# Fitting an antibody to an acidic helix-and-loop surface

How does a binder cover a surface rich in carboxylates? Acidic side chains are well solvated, and burying them is costly unless hydrogen bonds or positive charges replace the water. This site also mixes its acids with arginines and nonpolar patches, spread over helices and an adjoining loop.

The target is a CdiI immunity protein domain-containing protein from an unclassified Streptomyces, possibly just one domain of it: MNPHVRNFFRVYLDLERGYENTGYLRPTLLSCKDSYVDLIRTGFEQIMSDTDFGPAEYEGLTDIEFPDKETLDAYLQDMYDYLFGDAPEQPMPPGQPESPDHLLHRRTPA

The starting binder is an antibody Fv: VH: QVQLQESGPELVKPGASVKISCKASGYTFTSYSMSWVKQSNGKSLEWIGIIQPRNGRANYNQKFKGKATLTVDQASSTAYMQLNSLTSEDSAVYYCVRGNSLGFKDFYWGQGTTLTVSS VL: DIVLTQSPSSIYASLGERVTLTCKASQDLFKALNWFQQKPGKSPKTLIYRAKNLADGVPSRFSGGGSGQDYSLTISSLEFEDIGIYYCLQNFEHPYTFGGGTRLEIK

The predicted pose of the binder on its target:
Amino acid sequence: MNPHVRNFFRVYLDLERGYENTGYLRPTLLSCKDSYVDLIRTGFEQIMSDTDFGPAEYEGLTDIEFPDKETLDAYLQDMYDYLFGDAPEQPMPPGQPESPDHLLHRRTPA
Amino acid sequence: QVQLQESGPELVKPGASVKISCKASGYTFTSYSMSWVKQSNGKSLEWIGIIQPRNGRANYNQKFKGKATLTVDQASSTAYMQLNSLTSEDSAVYYCVRGNSLGFKDFYWGQGTTLTVSS
Amino acid sequence: DIVLTQSPSSIYASLGERVTLTCKASQDLFKALNWFQQKPGKSPKTLIYRAKNLADGVPSRFSGGGSGQDYSLTISSLEFEDIGIYYCLQNFEHPYTFGGGTRLEIK
């Protein structure tokens, strides 16, 4: 897995930030160097084609629970379309954000 | 090769509705957004709205909310735009445009559909 | 909405001349700025995407540049086929918006 996209998930798509309704994630990414943007795009494409990347792997990075791979893949596709395509709105993960204290506990390795 | 084929020219009366089609080929239809653009007086370009064929979700320029309705048919790889309550101000050339992936791919334009609204 | 101001509105130039068109945005576009050419009677054609990237089949005499709010399109040596109207488009945020166009004529 691309370490740049792994870090991107941990920093920008985690439990605290993945539910933010700001619309600034795409502008923030675009303010980075083109080479970094390309690495994140390529990393998304690789993950979205990975049959073994599922809710458990995603929760390990972000502390966000998805009910199944189909729902996760749809969210990842919607995020790709927002960040790298023409989709006007940042997608939201299922459920509701939890307190910061839950973030620390959910990041414990299995 | 990417190709967008729009329906032919329309001559309609004020108050009517029209539905313009855009048939896509040469790429995976559900992988790219489809936008619609109005060109008035052979010059002025305005972005009407955008639809994602994968899920059918559309977003509109506020100016065209209520005027335009965007839909898709995945089975035929065709996008549609319906324009309602037509007036002479709706007379224009309308383009379908396959969106780009944040500048990693080109925009591709249909050939345009001329709409004339005349009493 | 993001306003794109193209200048000049018209260019009258000689064959072989270097021509530069500008597009000024009302805010930072982070290079989400594209250039299109429309020849008479034709649909628009992409020249430049993401500020500087040449679209497929576009002659190398075309180049794009700029960042932030200020972008440019340069034709290094004007040719007769370059007559038409040139538009910039921002795809940074919705609604996407166009500049008013620059008409290029040959002297």
């Amino acid at each position: 897995m691309n370490p740049h996209v792994r870090n991107f998930f941990r920093v920008y798509l985690d439990l605290e930030r993945g539910y933010e309704n700001t619309g600034y994630l795409r502008p923030t990414l675009l303010s980075c160097k083109d080479s970094y943007v390309d690495l994140i795009r390529t990393g998304f494409e690789q993950i979205m084609s990975d049959t073994d990347f599922g809710p458990a792997e995603y929760e390990g990075l972000t502390d966000i629970e998805f009910p199944d791979k189909e729902t996760l893949d749809a969210y990842l596709q919607d995020m790709y379309d927002y960040l790298f395509g023409d989709a006007p709105e940042q997608p939201m993960p299922p459920g509701q954000p939890e307190s910061p204290d839950h973030l620390l506990h959910r990041r414990t390795p299995a | 090769q990417v190709q967008l084929q729009e329906s032919g020219p329309e001559l309609v009366k004020p108050g009517a509705s029209v539905k313009i089609s855009c048939k896509a080929s040469g790429y995976t239809f559900t992988s790219y957004s489809m936008s619609w653009v109005k060109q008035s007086n052979g010059k002025s370009l305005e972005w009407i709205g955008i639809i994602q064929p994968r899920n059918g979700r559309a977003n509109y320029n506020q100016k065209f909310k209520g005027k335009a309705t965007l839909t898709v048919d995945q089975a035929s790889s065709t996008a549609y735009m319906q324009l309602n309550s037509l007036t002479s101000e709706d007379s224009a050339v309308y383009y379908c445009v396959r969106g780009n992936s944040l500048g990693f791919k080109d925009f591709y334009w249909g050939q345009g559909t001329t709409l004339t609204v005349s009493s | 909405d993001i306003v794109l101001t193209q200048s000049p509105s018209s260019i009258y130039a000689s064959l072989g001349e270097r021509v530069t068109l500008t597009c000024k945005a009302s805010q930072d576009l982070f290079k989400a700025l594209n250039w299109f050419q429309q020849k008479p009677g034709k649909s628009p054609k992409t020249l430049i995407y993401r500020a500087k990237n040449l679209a497929d089949g576009v002659p190398s005499r075309f180049s794009g540049g700029g960042s932030g709010q200020d972008y440019s399109l340069t034709i290094s040596s004007l040719e007769f086929e370059d007559i038409g109207i040139y538009y910039c488009l921002q795809n940074f945020e919705h609604p996407y918006t166009f500049g008013g166009g620059t008409r290029l004529e040959i002297k």

Numbering runs sequentially along each chain. Binder residues are marked VH or VL, and unmarked residues belong to the target. Every structure here is a prediction, and every verdict on binding is computed from those structures rather than measured. Each mutant is compared with the parent sequence, meaning the best design so far.

## The helical face and the loop beside it

We begin with S to T at VH position 101, in CDR-H3, where the serine hydrogen-bonds to the backbone of F84. Predicted binding is essentially unchanged, and the parent sequence stays. Threonine only grazes R41, Y80 and F84, so the serine's hydrogen bond seems to matter little.

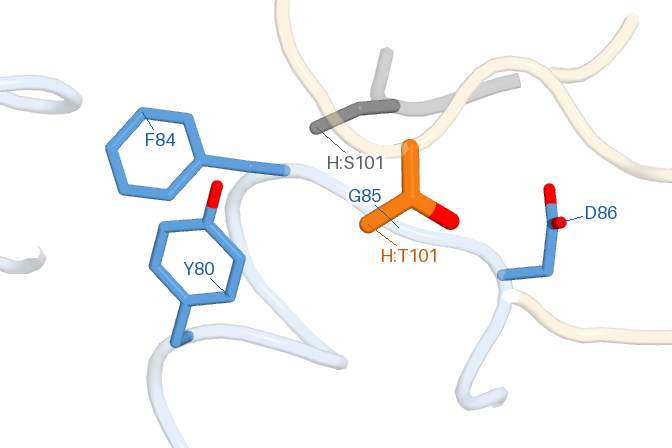
S to T at VH position 101 near Y80, F84, G85 and D86, with the old side chain gray, the new one orange and target residues blue. Only one of the repeated predictions is pictured each time, with dashes for its possible hydrogen bonds; only those that persist from model to model count as bonds in the text.

The next mutant combines R to I at VH position 54, F to D at VH position 104, F to T at VL position 30 and R to S at VL position 50. VH R54 forms salt bridges with D78 and D81, VL R50 with D34 and D38. VH F104 rests against D38 and R41, while VL F30 brushes L30 and S31. The predicted effect is strongly negative, and no reliable complex emerges. Removing cations and adding an acid plausibly suits this surface poorly, though no single mutation can be blamed.

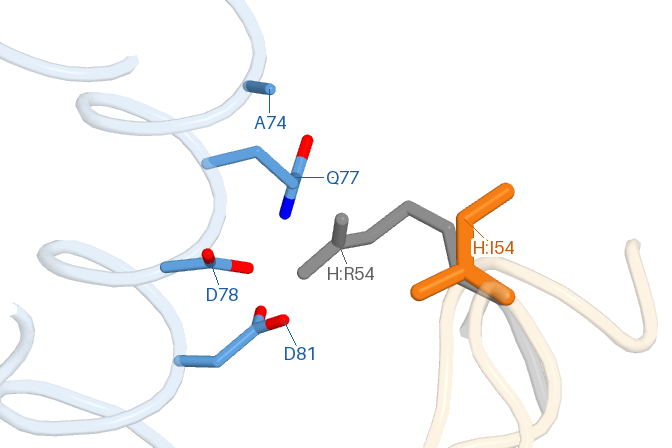
R to I at VH position 54, shown with Q77, D78 and D81.

Now consider Y to R at VL position 96, in CDR-L3. The tyrosine lies against D86 and hydrogen-bonds to it. This mutant is expected to be a much weaker binder, and it cannot be placed with confidence. Arginine might pair with an aspartate, but it probably fits less well than the ring, and R26 is nearby to repel it.

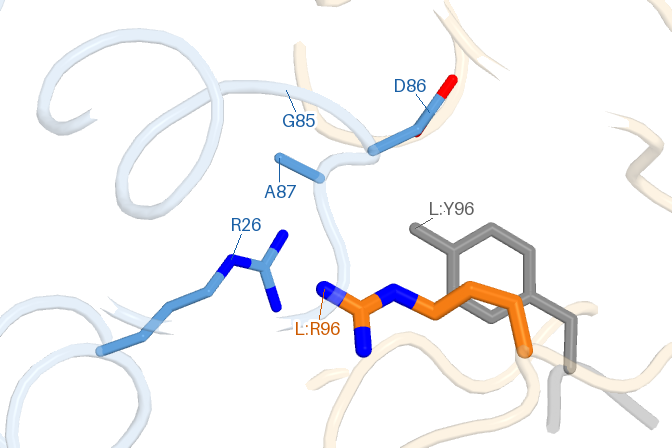
Y to R at VL position 96, shown with R26, G85, D86 and A87.

## The rim of the site

This mutant carries N to W at VH position 59, N to Q at VH position 100, F to Y at VL position 30 and N to K at VL position 53. VH N59 sits against P88, VH N100 skims F84 through D86, VL F30 lightly meets L30 and S31, and VL N53 has no lasting contact. The calculation favors the combination, which becomes the parent sequence.

VH W59 now covers A87, P88 and E89, and VL Y30 settles onto L30 and S31. VH Q100 and VL K53 touch the target only lightly, while the unchanged VL K31 gains a salt bridge to D34. Broader packing is a reasonable explanation, but the credit belongs to the group.

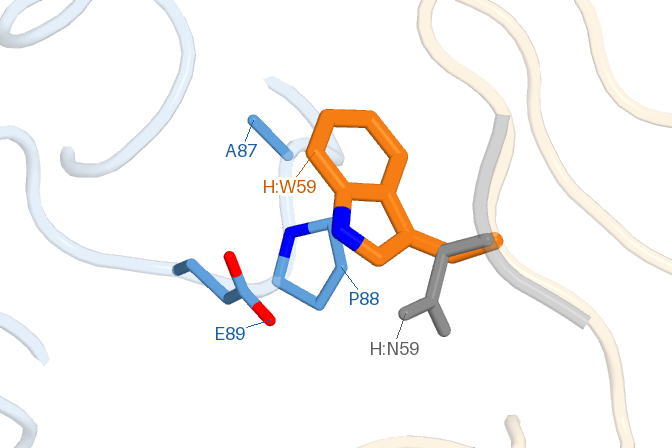
N to W at VH position 59, shown with A87, P88 and E89.

All the next mutations lie in VH: R to P at position 54, W to F at position 59, L to K at position 102 and F to E at position 104. In that order, the old residues contact Q77 and D78; A87 through E89; R26, L30 and F84; and R41. Predicted binding is weaker, so the set is dropped. VH P54 and VH E104 make no persistent contact, VH F59 reaches only P88, and VH K102 lies against Y80 instead. The lost packing and salt bridge may all contribute.

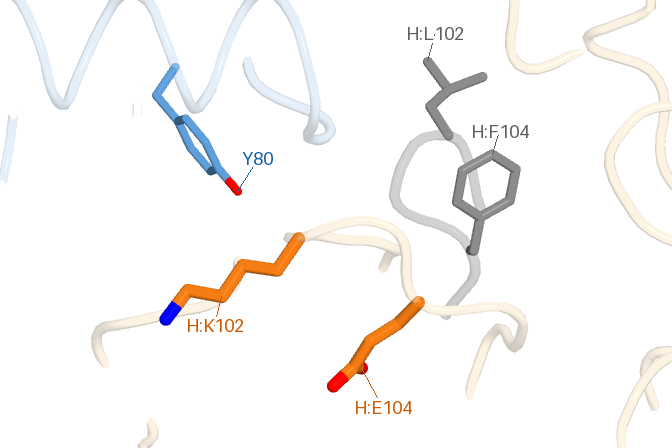
L to K at VH position 102 and F to E at VH position 104, shown with Y80.

Take W to L at VH position 59 alone, replacing the ring that spans A87, P88 and E89. The calculation disfavors it. Leucine retains only P88, suggesting that hydrophobicity is not enough and that the broad indole face matters.

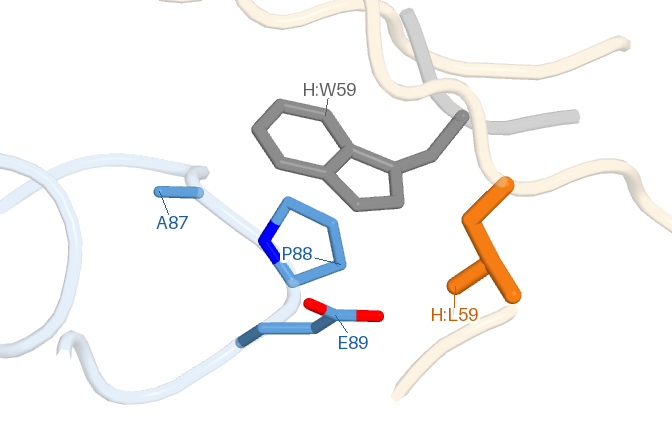
W to L at VH position 59, shown with A87, P88 and E89.

Here N to G at VH position 55 accompanies Y to R at VL position 96. The asparagine grazes D78, and the tyrosine now hydrogen-bonds to both R26 and D86. The pair is expected to hurt and is not kept. VH G55 has no stable contact, and VL R96 sits close to R26, supporting the idea of repulsion. VH F104 also loses its packing on R41, and VL K31 its bridge to D34.

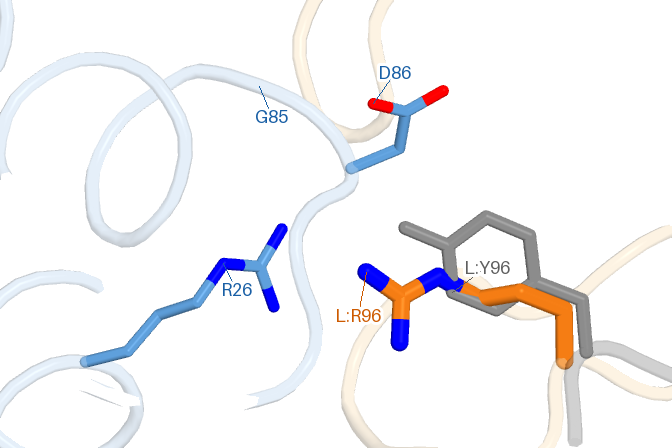
Y to R at VL position 96, shown with R26, G85 and D86.

Next, R to I at VH position 54 appears by itself. The arginine leans on Q77 and forms a salt bridge with D78. The predicted effect is negative, and the parent sequence stands. Isoleucine makes no sustained contact, probably because it has neither the reach nor the charge to engage this acidic helix.

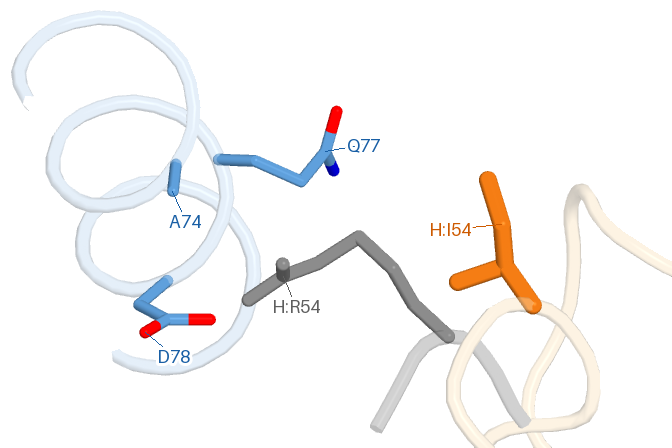
R to I at VH position 54, shown with A74, Q77 and D78.

## Around F84, G85 and D86

Q to E at VH position 100 puts a charge on a side chain that just brushes F84 and G85. The predicted effect is about neutral, so glutamine stays. Glutamate makes the same glancing contacts, and an acid is apparently tolerated when so loosely engaged.

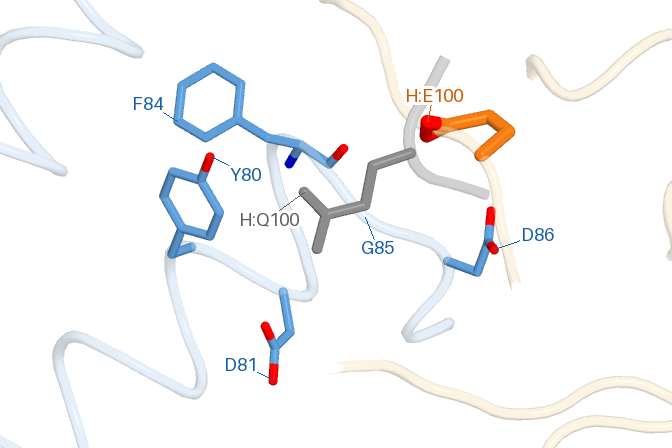
Q to E at VH position 100, shown with Y80, D81, F84, G85 and D86.

Another mutant pairs G to E at VH position 99 with N to H at VL position 91. The glycine lies just within reach of D86, and the asparagine's backbone hydrogen-bonds to R26. Predicted binding is far weaker, with no trustworthy pose, and both are discarded. Glutamate could crowd and repel D86, or histidine could disturb the backbone near R26; this mutant cannot separate the two.

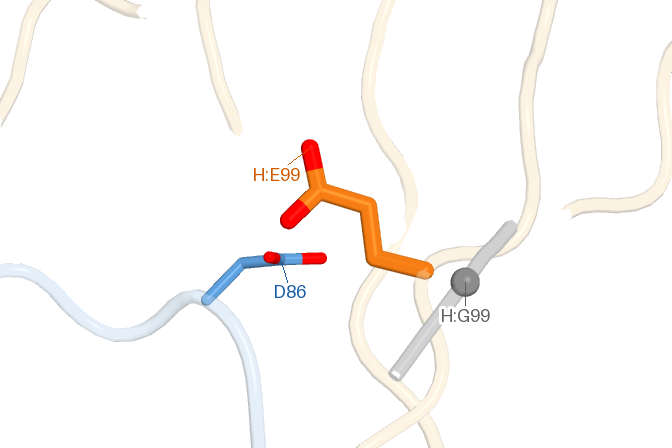
G to E at VH position 99, shown with D86.

Now I to T at VH position 50 comes with Y to L at VL position 96. Both old residues press against D86, and the tyrosine hydrogen-bonds to it and to R26. The calculation strongly disfavors the pair and finds no dependable arrangement. Plausibly the pocket around D86 loses both its snug walls and a hydrogen-bond donor. The parent sequence is retained.

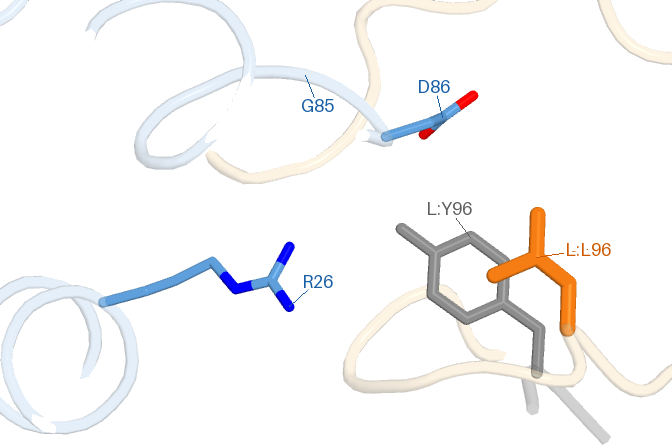
Y to L at VL position 96, shown with R26, G85 and D86.

## The VH loops from R41 to P88

F to Y at VH position 104 adds a hydroxyl to a ring resting on R41. The mutant is expected to be a stronger binder and becomes the parent sequence. Tyrosine keeps that packing, and VH L102 recovers a backbone-to-backbone hydrogen bond with F84 seen in the starting design. The hydroxyl has no evident partner, so the benefit may come indirectly, through how the loop sits.

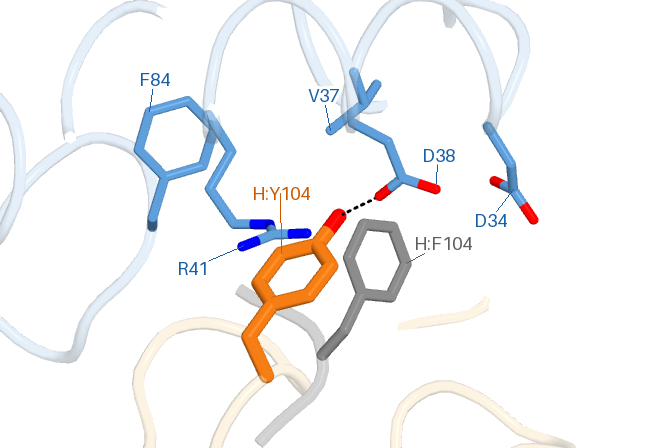
F to Y at VH position 104, shown with D34, V37, D38, R41 and F84.

We return to CDR-H2 for W to R at VH position 59. The tryptophan covers A87 through E89 and now also hydrogen-bonds to E89. The mutation is expected to hurt badly and is dropped; no convincing complex forms. Any attraction to E89 apparently cannot replace a rigid ring against P88.

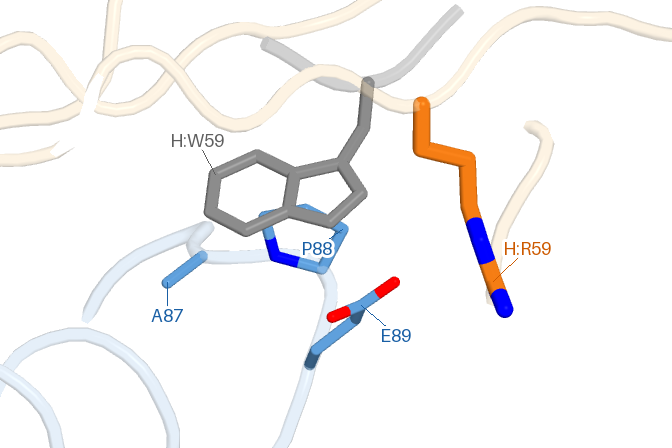
W to R at VH position 59, shown with A87, P88 and E89.

With S to R at VH position 101, a long cation replaces a residue that skims Y80, F84 and G85. The predicted effect is positive, and the mutation is carried forward. Arginine lies against Y80, probably helped by a reach that serine and threonine lack.

The surroundings shift too. VH R57 trades its salt bridge from D78 to E89, VL K53 pairs with D34, and the VH L102 backbone bonds to R41. Meanwhile VH L102 leaves L30 and VH Y104 leaves R41, so the cause may not be purely local.

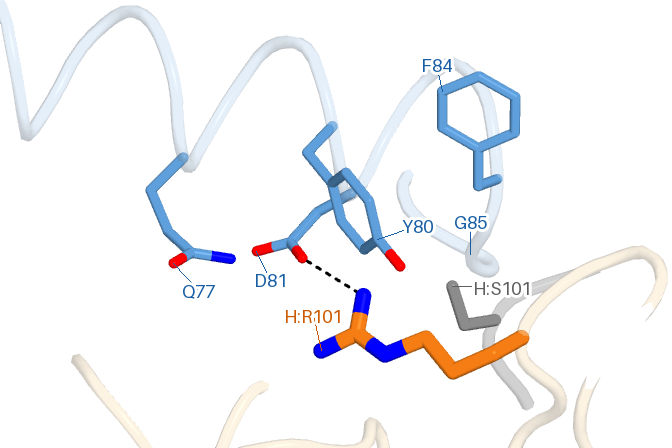
S to R at VH position 101, shown with Q77, Y80, D81, F84 and G85.

The following mutant has W to N at VH position 59 and R to S at VH position 101, removing packing on A87 and P88 and on Y80, respectively. It is expected to be a far weaker binder, has no reliable pose and is set aside. Serine simply restores the previous parent sequence at its position, which points to the lost tryptophan. The starting design did dock with asparagine there, so context evidently matters.

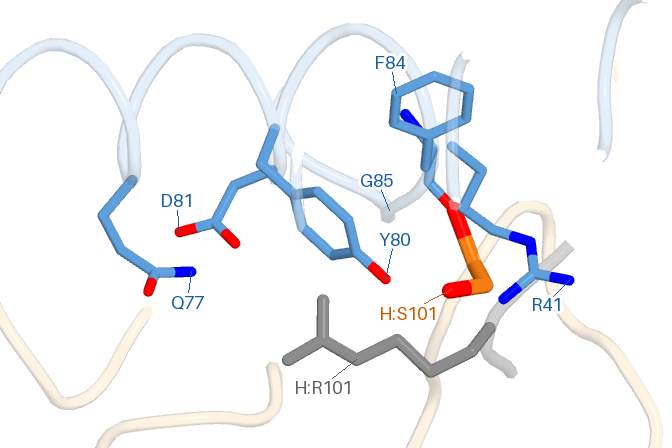
R to S at VH position 101, shown with R41, Q77, Y80, D81, F84 and G85.

Consider G to P at VH position 103 together with D to P at VH position 106. The glycine grazes D38 and R41, while the aspartate has no regular partner. Predicted binding is stronger, and both prolines are kept.

VH P103 nestles against D34, V37 and D38, whereas VH P106 stays off the target. VH Q100 gains hydrogen bonds to the backbone of F84 and G85. In exchange, VH R101 comes close to the like-charged R41, the VH L102 backbone lets go of R41, and VL Y30 leaves S31. New packing, a stiffer loop and the removal of an acid could each contribute.

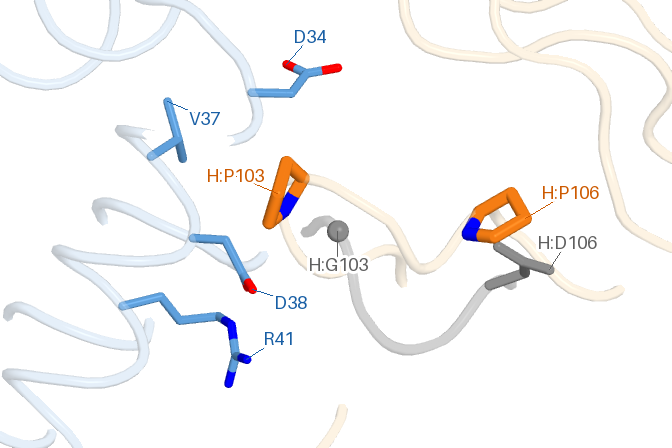
G to P at VH position 103 and D to P at VH position 106, shown with D34, V37, D38 and R41.

## The whole interface

That last mutant is the best design overall, with a confidently modelled interface and much stronger predicted binding than the start: VH: QVQLQESGPELVKPGASVKISCKASGYTFTSYSMSWVKQSNGKSLEWIGIIQPRNGRAWYNQKFKGKATLTVDQASSTAYMQLNSLTSEDSAVYYCVRGQRLPYKPFYWGQGTTLTVSS VL: DIVLTQSPSSIYASLGERVTLTCKASQDLYKALNWFQQKPGKSPKTLIYRAKKLADGVPSRFSGGGSGQDYSLTISSLEFEDIGIYYCLQNFEHPYTFGGGTRLEIK

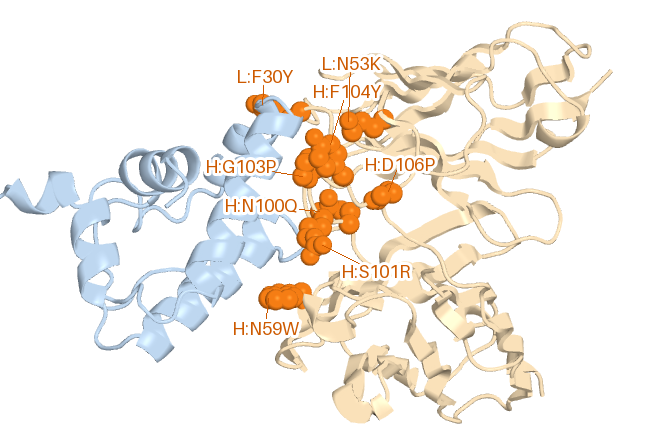
The final complex, with the target pale blue, the binder pale orange and side chains that differ from the start as orange spheres.

The predictions favor a close-fitting, hydrogen-bonding pocket for D86, supplied by VH S33, VH I50 and VL Y96. The acidic helices take long cations: VH R54 at D78 and D81, and VL R50 and VL K53 at D34. Of these, only VH R54 is tested alone.

Single mutations support tryptophan at VH position 59 against P88, arginine at VH position 101 along Y80, and tyrosine at VH position 104 beside the D38 helix. VH L102 covers L30 and F84, and VH P103 meets V37, although evidence for these comes from contacts and combined mutations.

The calculations argue against replacing VH W59 or VL Y96, removing the charge at VH position 54, or placing a cation beside R26. Acids at VH positions 99 and 104 appear only in disfavored combinations and deserve caution. Overall, the predictions favor positive charge where it can reach an acid without displacing a well-fitted ring.